# Designing a minibinder against a putative pre-16S rRNA nuclease

The target is a putative pre-16S rRNA nuclease from a Gammaproteobacteria bacterium, and the binder is a small helical protein.

Target sequence: MPLALGFDFGLTRIGIATGQTLTQTATPLTAVVAKNGVPDWDYIATLLDDWKPDIVVVGLPLHEDGSTSEMAELAKRFGKRVQGRFGVQVAFIDEFDSTREAREHLNYRRKASDQCGNLDAAAASVIVERWLGTQHA

Starting binder sequence: MTLYELLIDAAKERAGEPFPGLPLPAAAQYFSIAVNEKLKEKKPNISQEELKEMDRILMAGMLKAIAEVKKKGAPKEFKKAMLAFSEELEKELQ

The two are predicted to dock like this:
Amino acid sequence: MPLALGFDFGLTRIGIATGQTLTQTATPLTAVVAKNGVPDWDYIATLLDDWKPDIVVVGLPLHEDGSTSEMAELAKRFGKRVQGRFGVQVAFIDEFDSTREAREHLNYRRKASDQCGNLDAAAASVIVERWLGTQHA
Amino acid sequence: MTLYELLIDAAKERAGEPFPGLPLPAAAQYFSIAVNEKLKEKKPNISQEELKEMDRILMAGMLKAIAEVKKKGAPKEFKKAMLAFSEELEKELQ
């Protein structure tokens, strides 16, 4: 099924974007407030019920060598909670694989936030686009 | 016909067809997929880059249409909103 919903996990805000596999495009949606990484789970439930994604994508801010980080572990926990609470398939995508790509992601986040007015949602769209790119084989 | 004219034609065709009984955001996503499938039928040699550009335009309009339907409080107005989107896009593309 072609629909994805992506999350840019953070301790105070979680960015959200949608995507679809046919055109490999992602669209920034919104962000939600989180308290120490805990969002309003009723709001997350509403998003999943409204958007009906086939898969949820969560970004992992790994170190450049691919090793995990504290934030990546918290993002994994968030993704596992989404899967456990709602039974939706969750995929994780590495956000950092080189210094050059990290800089391009930061520049892209600024351009996308100009479009939607929300930096967190723009960052989530980058995550979804990156995941969509790995699905083309 | 230009690529934008083909996009509008595809969107009008799909908007004239029955919509599934889904929540409005999910329905909009499937509308976008169906429109892009019609666009590929109308231009079989369309490139992936052209498809991405057309989908970005379509998604931007669909998000506007969803917002308009929610303001009116009538999910069944989505079809009307998508027809209005097609007409507004035509004006902008001239």

Structures and binding effects alike are computed, read from a structure prediction model's assessment of the interface, and none has been measured.

1. The starting design is the first incumbent, and this step makes two mutations in its second helix: Pro25 to Phe and Glu37 to Ser. Pro25 sits against the target's Asp50 and Trp51, while Glu37 only grazes the target's Leu22. Looking at Pro25 to Phe with Glu37 to Ser, the predicted binding verdict is strongly unfavorable. The model finds no placement it trusts, so the new contacts can't be read. Phe is much bulkier than Pro and may not fit beside Trp51, but the paired mutations can't be told apart. The incumbent stays.

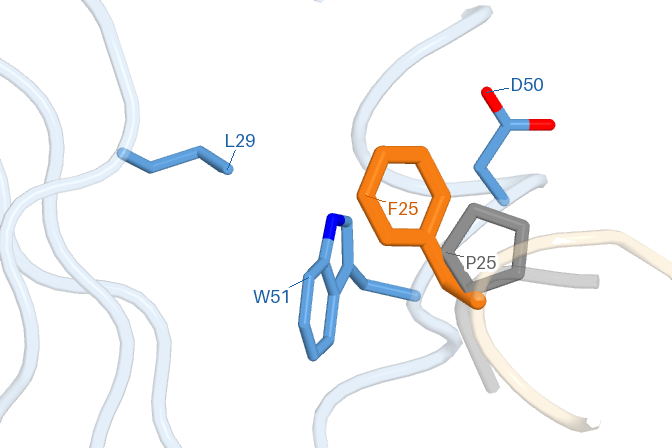
Pro25 to Phe in close-up, with the old side chain gray, the new one orange, and the target's Leu29, Asp50 and Trp51 blue. Only one of the repeated predictions is pictured each time, with dashes for its possible hydrogen bonds; some don't hold up in repeat predictions, and the text doesn't count them.

2. Next comes Met62 to Gly, in the third helix. Met62 has no consistent contact with the target in the starting design. With Met62 to Gly, predicted binding comes out far weaker than for the incumbent, and the modelled complex is no longer reliable. Contacts don't explain the drop, since there were none here to lose. Gly does make a helix more flexible, which may matter. The starting design remains the incumbent.

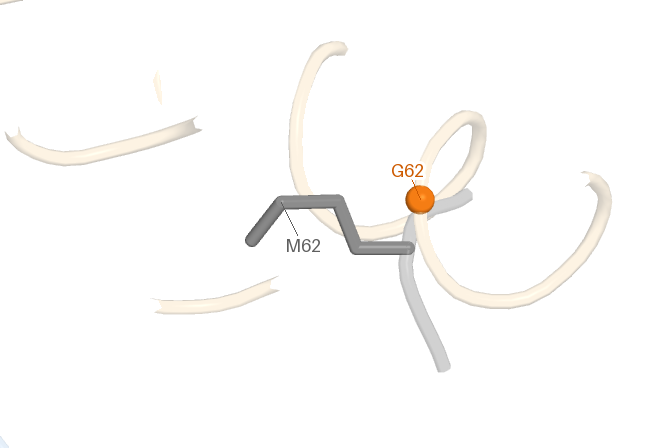
Met62 to Gly in close-up, with no target residue near enough to be drawn.

3. Two mutations in the fourth helix arrive together: Ala81 to Arg and Glu90 to Ile. Neither original residue touches the target steadily. For Ala81 to Arg with Glu90 to Ile, the predicted binding call is improved relative to the incumbent. Yet neither new side chain reaches the target either, and the binder's Asp55 even loses its hydrogen bond to the target's Gln20. The contacts leave the gain unexplained, and it can't be assigned to either mutation. Both are carried forward.

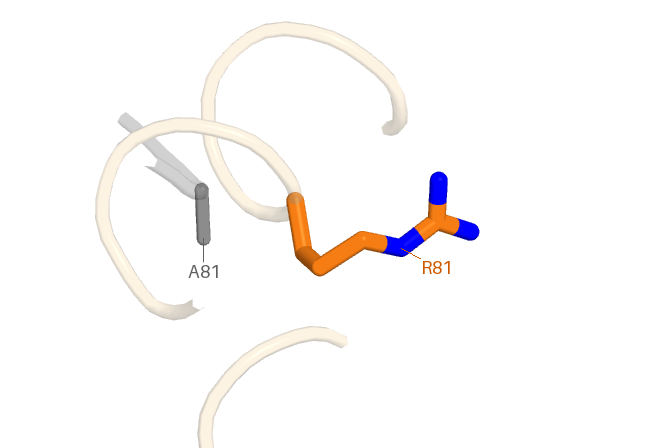
Ala81 to Arg in close-up, with no target residue near enough to be drawn.

4. Asn36 to Leu changes a residue in the second helix that lies against the target's Thr23. Asn36 to Leu in the binder, when compared with the incumbent, produces tighter predicted binding. Leu36 itself only skims Gln20, Leu22 and Thr23. Elsewhere, the binder's Lys52 now rests on Thr23, Asp55 regains its hydrogen bond to Gln20, and Met62 settles against Trp51. A nonpolar side chain may suit the spot near Leu22 better than a polar amide, though its own light contacts are thin evidence. Leu36 joins the incumbent.

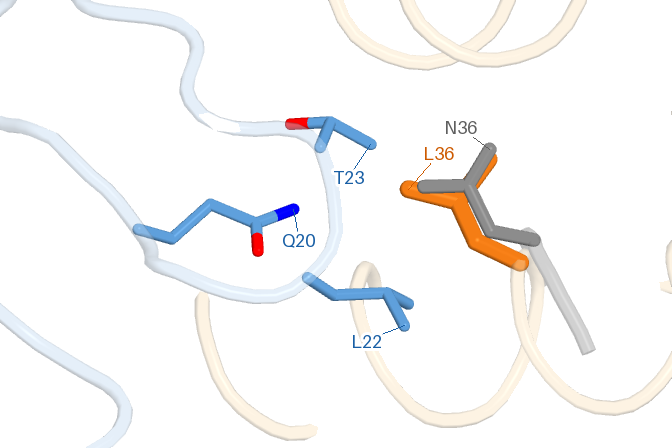
Asn36 to Leu in close-up, with the target's Gln20, Leu22 and Thr23.

5. Leu63 to Thr falls in the third helix, where Leu63 packs against the target's Leu29 and Trp51. As for Leu63 to Thr on this binder, the prediction is that it binds the target much more loosely. No dependable arrangement of the complex emerges, so Thr63's contacts stay unknown. Thr is smaller and more polar than Leu, and probably offers less to this nonpolar pair. The incumbent is unchanged.

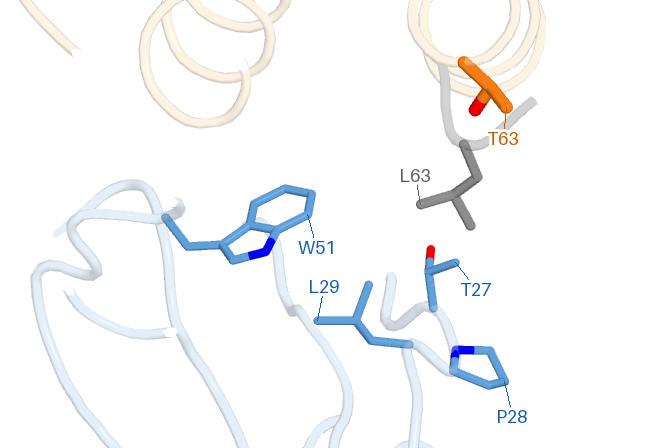
Leu63 to Thr in close-up, with the target's Thr27, Pro28, Leu29 and Trp51.

6. Ile66 to Met sits one turn further along the same helix, where Ile66 also leans on Trp51. Relative to the incumbent, Ile66 to Met seems to leave predicted complex formation with the target unaffected. Met66 keeps the contact with Trp51, and the binder's Arg56 gains a salt bridge with the target's Glu129. Ile and Met are both nonpolar and similar in size, which likely explains the even result. With no predicted gain, Ile66 stays.

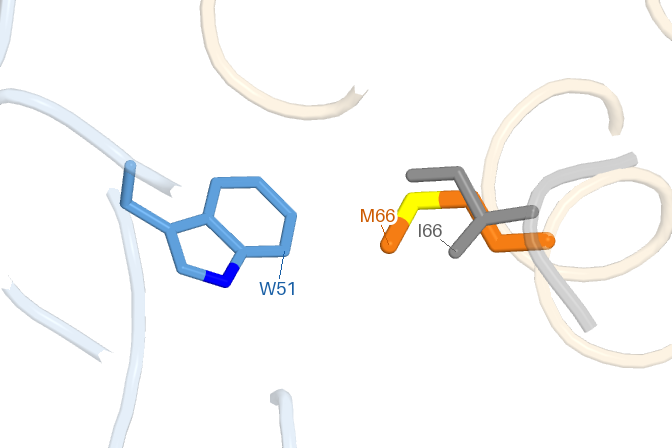
Ile66 to Met in close-up, with the target's Trp51.

7. Lys42 to Arg is a change near the end of the second helix, at a residue with no steady target contact. Looking at Lys42 to Arg, the predicted binding verdict is neutral. Arg42 doesn't engage the target either. One positively charged side chain replaces another away from the interface, so little change is to be expected. The incumbent keeps Lys42.

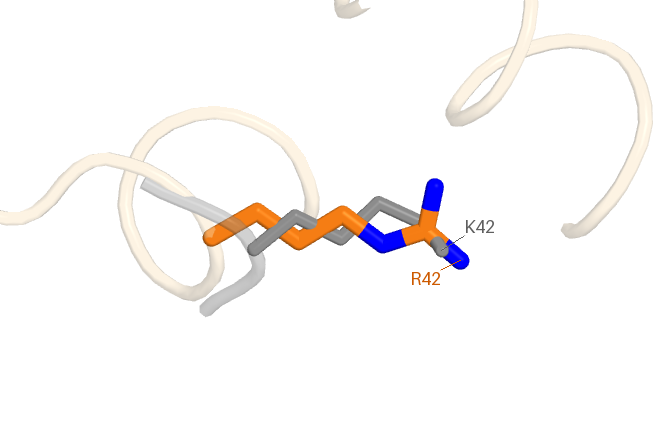
Lys42 to Arg in close-up, with no target residue near enough to be drawn.

8. Ile33 to Val trims a second-helix side chain that rests on the target's Gln20. With Ile33 to Val, predicted binding comes out far weaker than for the incumbent. Val33 still touches Gln20 and adds Met1, while Lys52 and Asp55 pick up contacts with Thr25. Against that, the binder's Tyr30 lets go of Pro2, and Ile66 lets go of Trp51. Val is slightly smaller than Ile, and the lost bulk may loosen the packing nearby, though the size of the drop is hard to account for. The mutation is dropped.

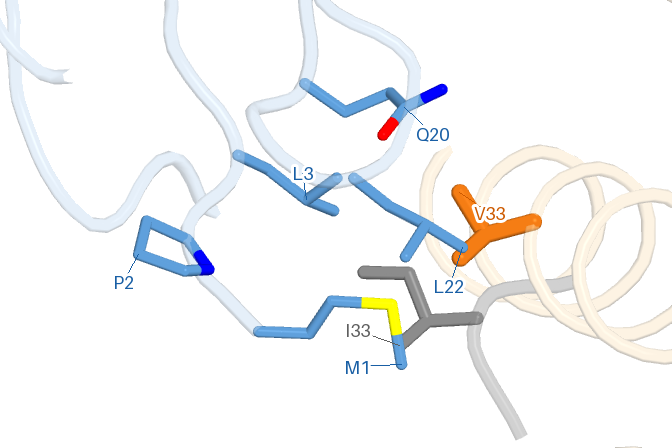
Ile33 to Val in close-up, with the target's Met1, Pro2, Leu3, Gln20 and Leu22.

9. Asp55 to Leu replaces a charged residue in the third helix. Asp55 hydrogen bonds to the target's Gln20 and Thr23 and also lies against Thr23. For Asp55 to Leu, the predicted binding call is severely weakened relative to the incumbent, with no credible pose to inspect. A Leu side chain can't form hydrogen bonds, so it probably leaves these polar partners unsatisfied. Asp55 stays.

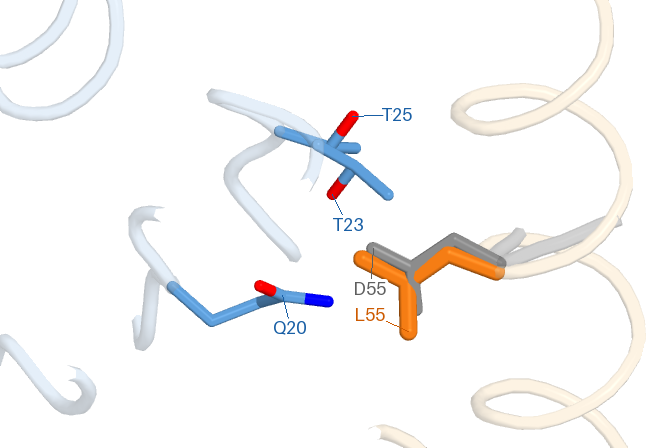
Asp55 to Leu in close-up, laid onto the earlier design's pose, with the target's Gln20, Thr23 and Thr25.

10. Pro23 to Asn turns to the loop just before the second helix, where Pro23 packs against the target's Asp50 and Lys52. Pro23 to Asn in the binder, when compared with the incumbent, produces much looser predicted binding. This happens even though Asn23 hydrogen bonds to Asp49, both its side chain and its backbone, and still touches Asp50. The added hydrogen bonds evidently don't compensate in the model. Pro is the more rigid residue, and losing that stiffness in a loop may be costly. The incumbent keeps Pro23.

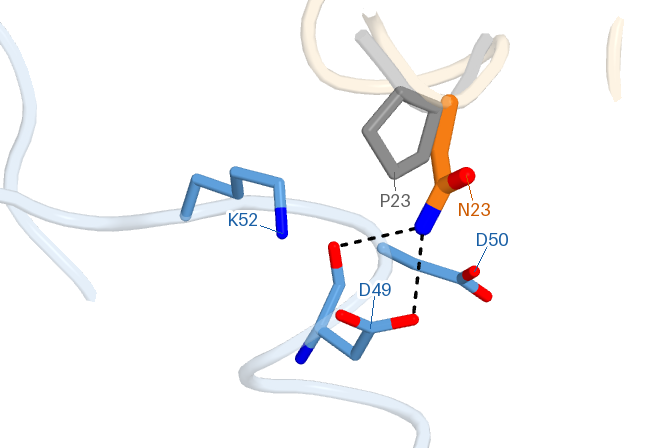
Pro23 to Asn in close-up, with the target's Asp49, Asp50 and Lys52.

11. Leu63 to Tyr returns to the position facing Leu29 and Trp51, this time with a larger, aromatic side chain. As for Leu63 to Tyr on this binder, the prediction is that it binds the target far more loosely, and the model can't place the complex with confidence. Thr is smaller than Leu and Tyr is larger, and neither is tolerated here, which suggests that the space suits a side chain of about Leu's size. Leu63 is retained.

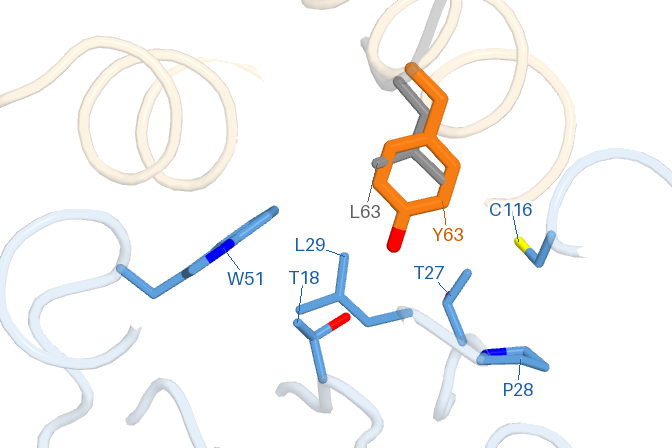
Leu63 to Tyr in close-up, with the target's Thr18, Thr27, Pro28, Leu29, Trp51 and Cys116.

12. Pro23 to Thr tries another polar side chain in the loop, again in place of the Pro that rests on Asp50 and Lys52. Relative to the incumbent, Pro23 to Thr seems to strongly disfavor predicted complex formation with the target. Thr23 hydrogen bonds to the backbone of Asp50 and keeps touching Lys52, but the binder's Ala26 loses its contact with Trp51. As with Asn, a new hydrogen bond doesn't make up for the missing Pro, whose rigidity is again a plausible reason. The incumbent stands.

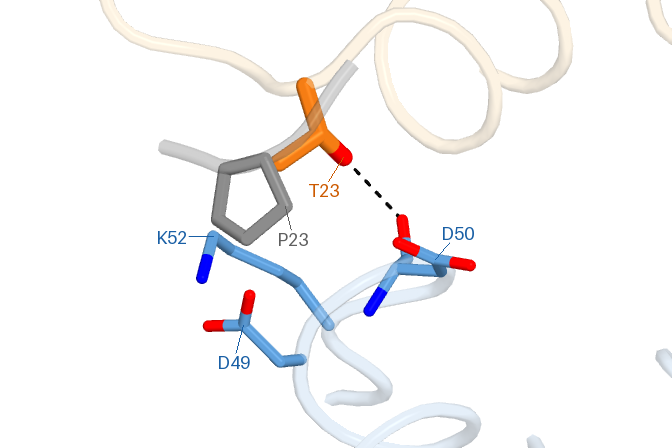
Pro23 to Thr in close-up, with the target's Asp49, Asp50 and Lys52.

13. Pro23 to Ile puts a nonpolar side chain at the same loop position. Looking at Pro23 to Ile, the predicted binding verdict is heavily unfavorable. Ile23 holds no steady contact with the target, so the touch on Asp50 and Lys52 is gone, although Asp55 gains a hydrogen bond to Thr25. Being nonpolar is evidently not enough to stand in for Pro, which fits the idea that its stiffness counts. Pro23 stays in the incumbent.

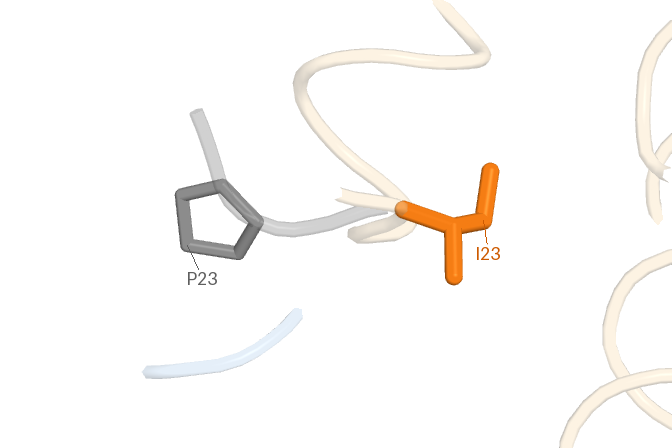
Pro23 to Ile in close-up, with the old binder laid onto the new pose and no target residue near enough to be drawn.

14. Gln29 to Asp alters a second-helix residue that packs against the target's Leu3 and Trp51 and hydrogen bonds to Thr18. With Gln29 to Asp, predicted binding comes out far weaker than for the incumbent, and the modelled pose can't be relied on. Asp is shorter than Gln and negatively charged, so it may neither reach as far nor sit comfortably beside nonpolar neighbors. Gln29 remains.

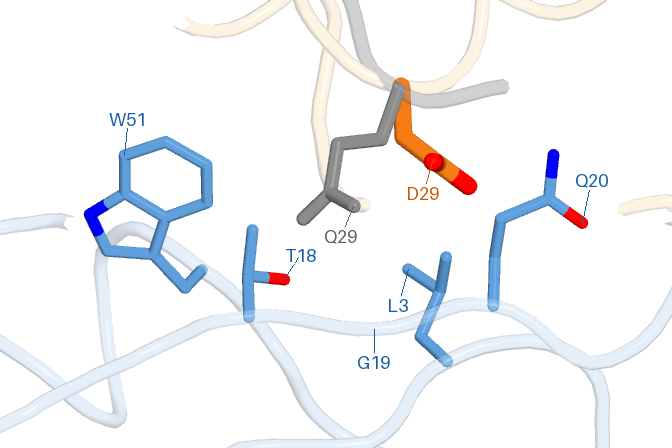
Gln29 to Asp in close-up, laid onto the earlier design's pose, with the target's Leu3, Thr18, Gly19, Gln20 and Trp51.

15. Met62 to Gly comes up a second time, now on an incumbent that carries Leu36, Arg81 and Ile90 and in which Met62 rests on Trp51. For Met62 to Gly, the predicted binding call is improved relative to the incumbent, the reverse of its result in the starting design. Gly62 gives up the contact with Trp51, as does Ala26, but Met59 now packs there and Gln29 hydrogen bonds to the backbone of Gly19. Removing a large side chain may make room for Met59, but why the background matters so much isn't clear. Gly62 joins the incumbent.

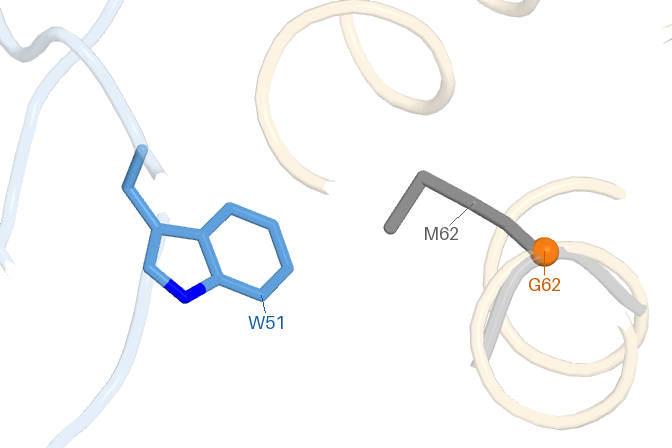
Met62 to Gly in close-up, with the target's Trp51.

16. Ile66 to Met is tried again, together with Phe78 to Glu in the fourth helix. Ile66 now just brushes Trp51, and Phe78 has no steady target contact. Ile66 to Met with Phe78 to Glu in the binder, when compared with the incumbent, produces much looser predicted binding. Met66 packs more firmly on Trp51, yet Gln29 loses its hydrogen bond to Gly19's backbone. Ile66 to Met was neutral alone in an earlier background, so suspicion falls on trading a large aromatic for a charge, without proof. Neither mutation is kept.

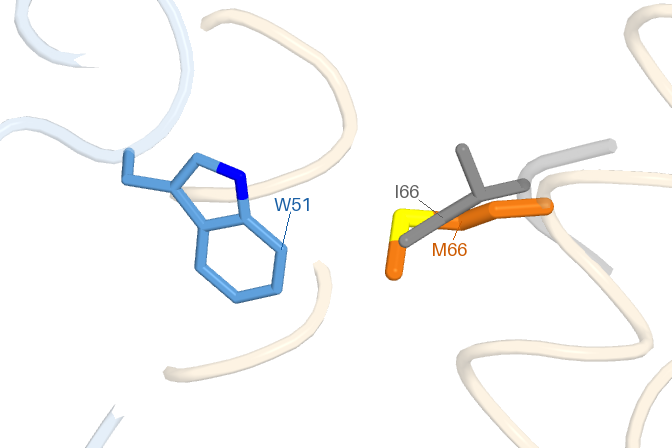
Ile66 to Met in close-up, with the target's Trp51.

17. Ala11 to Val in the first helix is paired with Glu17 to Leu in the loop that follows. Neither residue touches the target steadily. As for Ala11 to Val with Glu17 to Leu on this binder, the prediction is that it binds the target more loosely. The new side chains don't reach the target, and Ala26 even regains contact with Trp51, so the contacts offer no explanation and the two can't be separated. The incumbent holds.

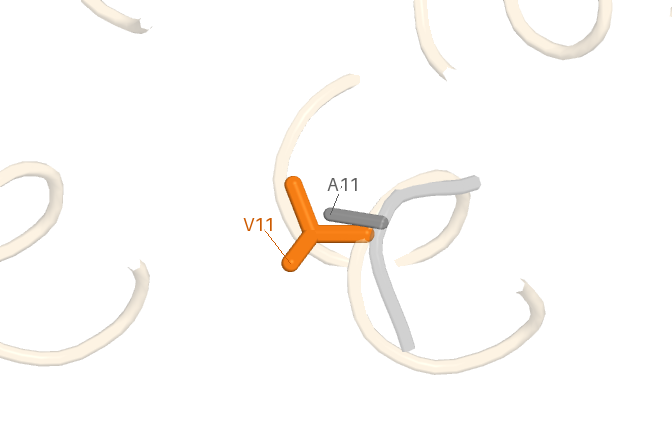
Ala11 to Val in close-up, with no target residue near enough to be drawn.

18. Leu51 to His changes a third-helix residue that packs against the target's Thr23. Relative to the incumbent, Leu51 to His seems to disfavor predicted complex formation with the target. His51 still lies on Thr23, and Lys52 gains a hydrogen bond to the backbone of Gln24, but Gln48 loses its own to the backbone of Thr23. His is more polar than Leu, which may suit this spot less well. Leu51 stays.

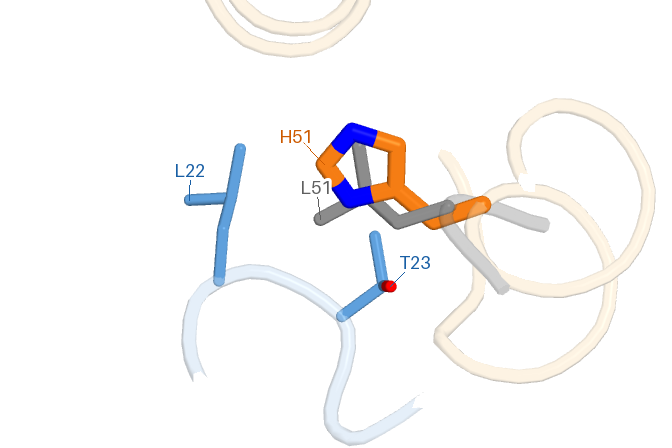
Leu51 to His in close-up, with the target's Leu22 and Thr23.

The overall best is therefore the incumbent from step 15: the starting design plus Asn36 to Leu, Met62 to Gly, Ala81 to Arg and Glu90 to Ile. Its predicted binding is far better than the starting design's, and its modelled interface is confident.

Final binder sequence: MTLYELLIDAAKERAGEPFPGLPLPAAAQYFSIAVLEKLKEKKPNISQEELKEMDRILMAGGLKAIAEVKKKGAPKEFKKRMLAFSEELIKELQ

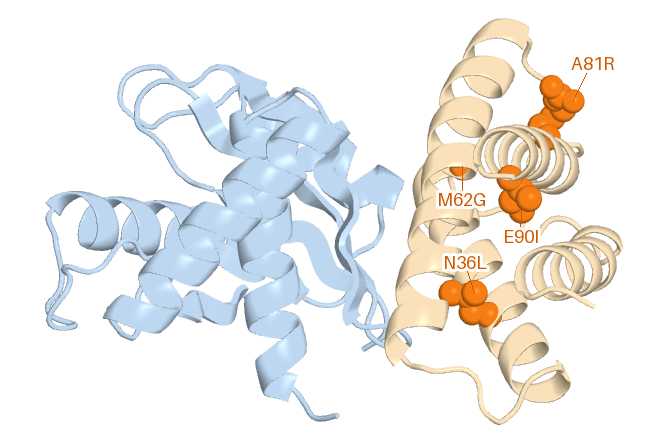
The whole final complex, with the target pale blue, the binder pale orange, and the side chains that differ from the start shown as orange spheres.

What does this target want from a binder? The predictions favor a nonpolar surface facing Trp51 and Leu29, built around Leu63. Both a smaller, polar replacement and a larger, aromatic one are predicted to cost a great deal there. Met59 adds to the cover on Trp51, and position 66 appears to accept either Ile or Met.

Beside that patch, the predictions favor polar side chains that match the target's own polar groups. Asp55 serves Gln20 and Thr23, and Gln29 serves Thr18 and the backbone of Gly19 while also touching Leu3 and Trp51. Leu at 55 and Asp at 29 both fare badly, so the particular polar residue matters as well as polarity itself. Along the edge near Gln20 and Thr23, Ile33, Leu36 and Leu51 are the preferred nonpolar choices.

At the loop, Pro23 is best left alone: polar and nonpolar substitutes all lose heavily in the predictions, even those that gain hydrogen bonds. Pro25 may deserve the same care, but its only test was paired with another mutation.

Residues away from the interface can matter too. Arg81 and Ile90 help as a pair for reasons the contacts don't show, and a charge at position 78 is best avoided, though that evidence is also from a pair. Gly62 is favored only in the later background, so a mutation that fails once may be worth retesting after the design around it has changed.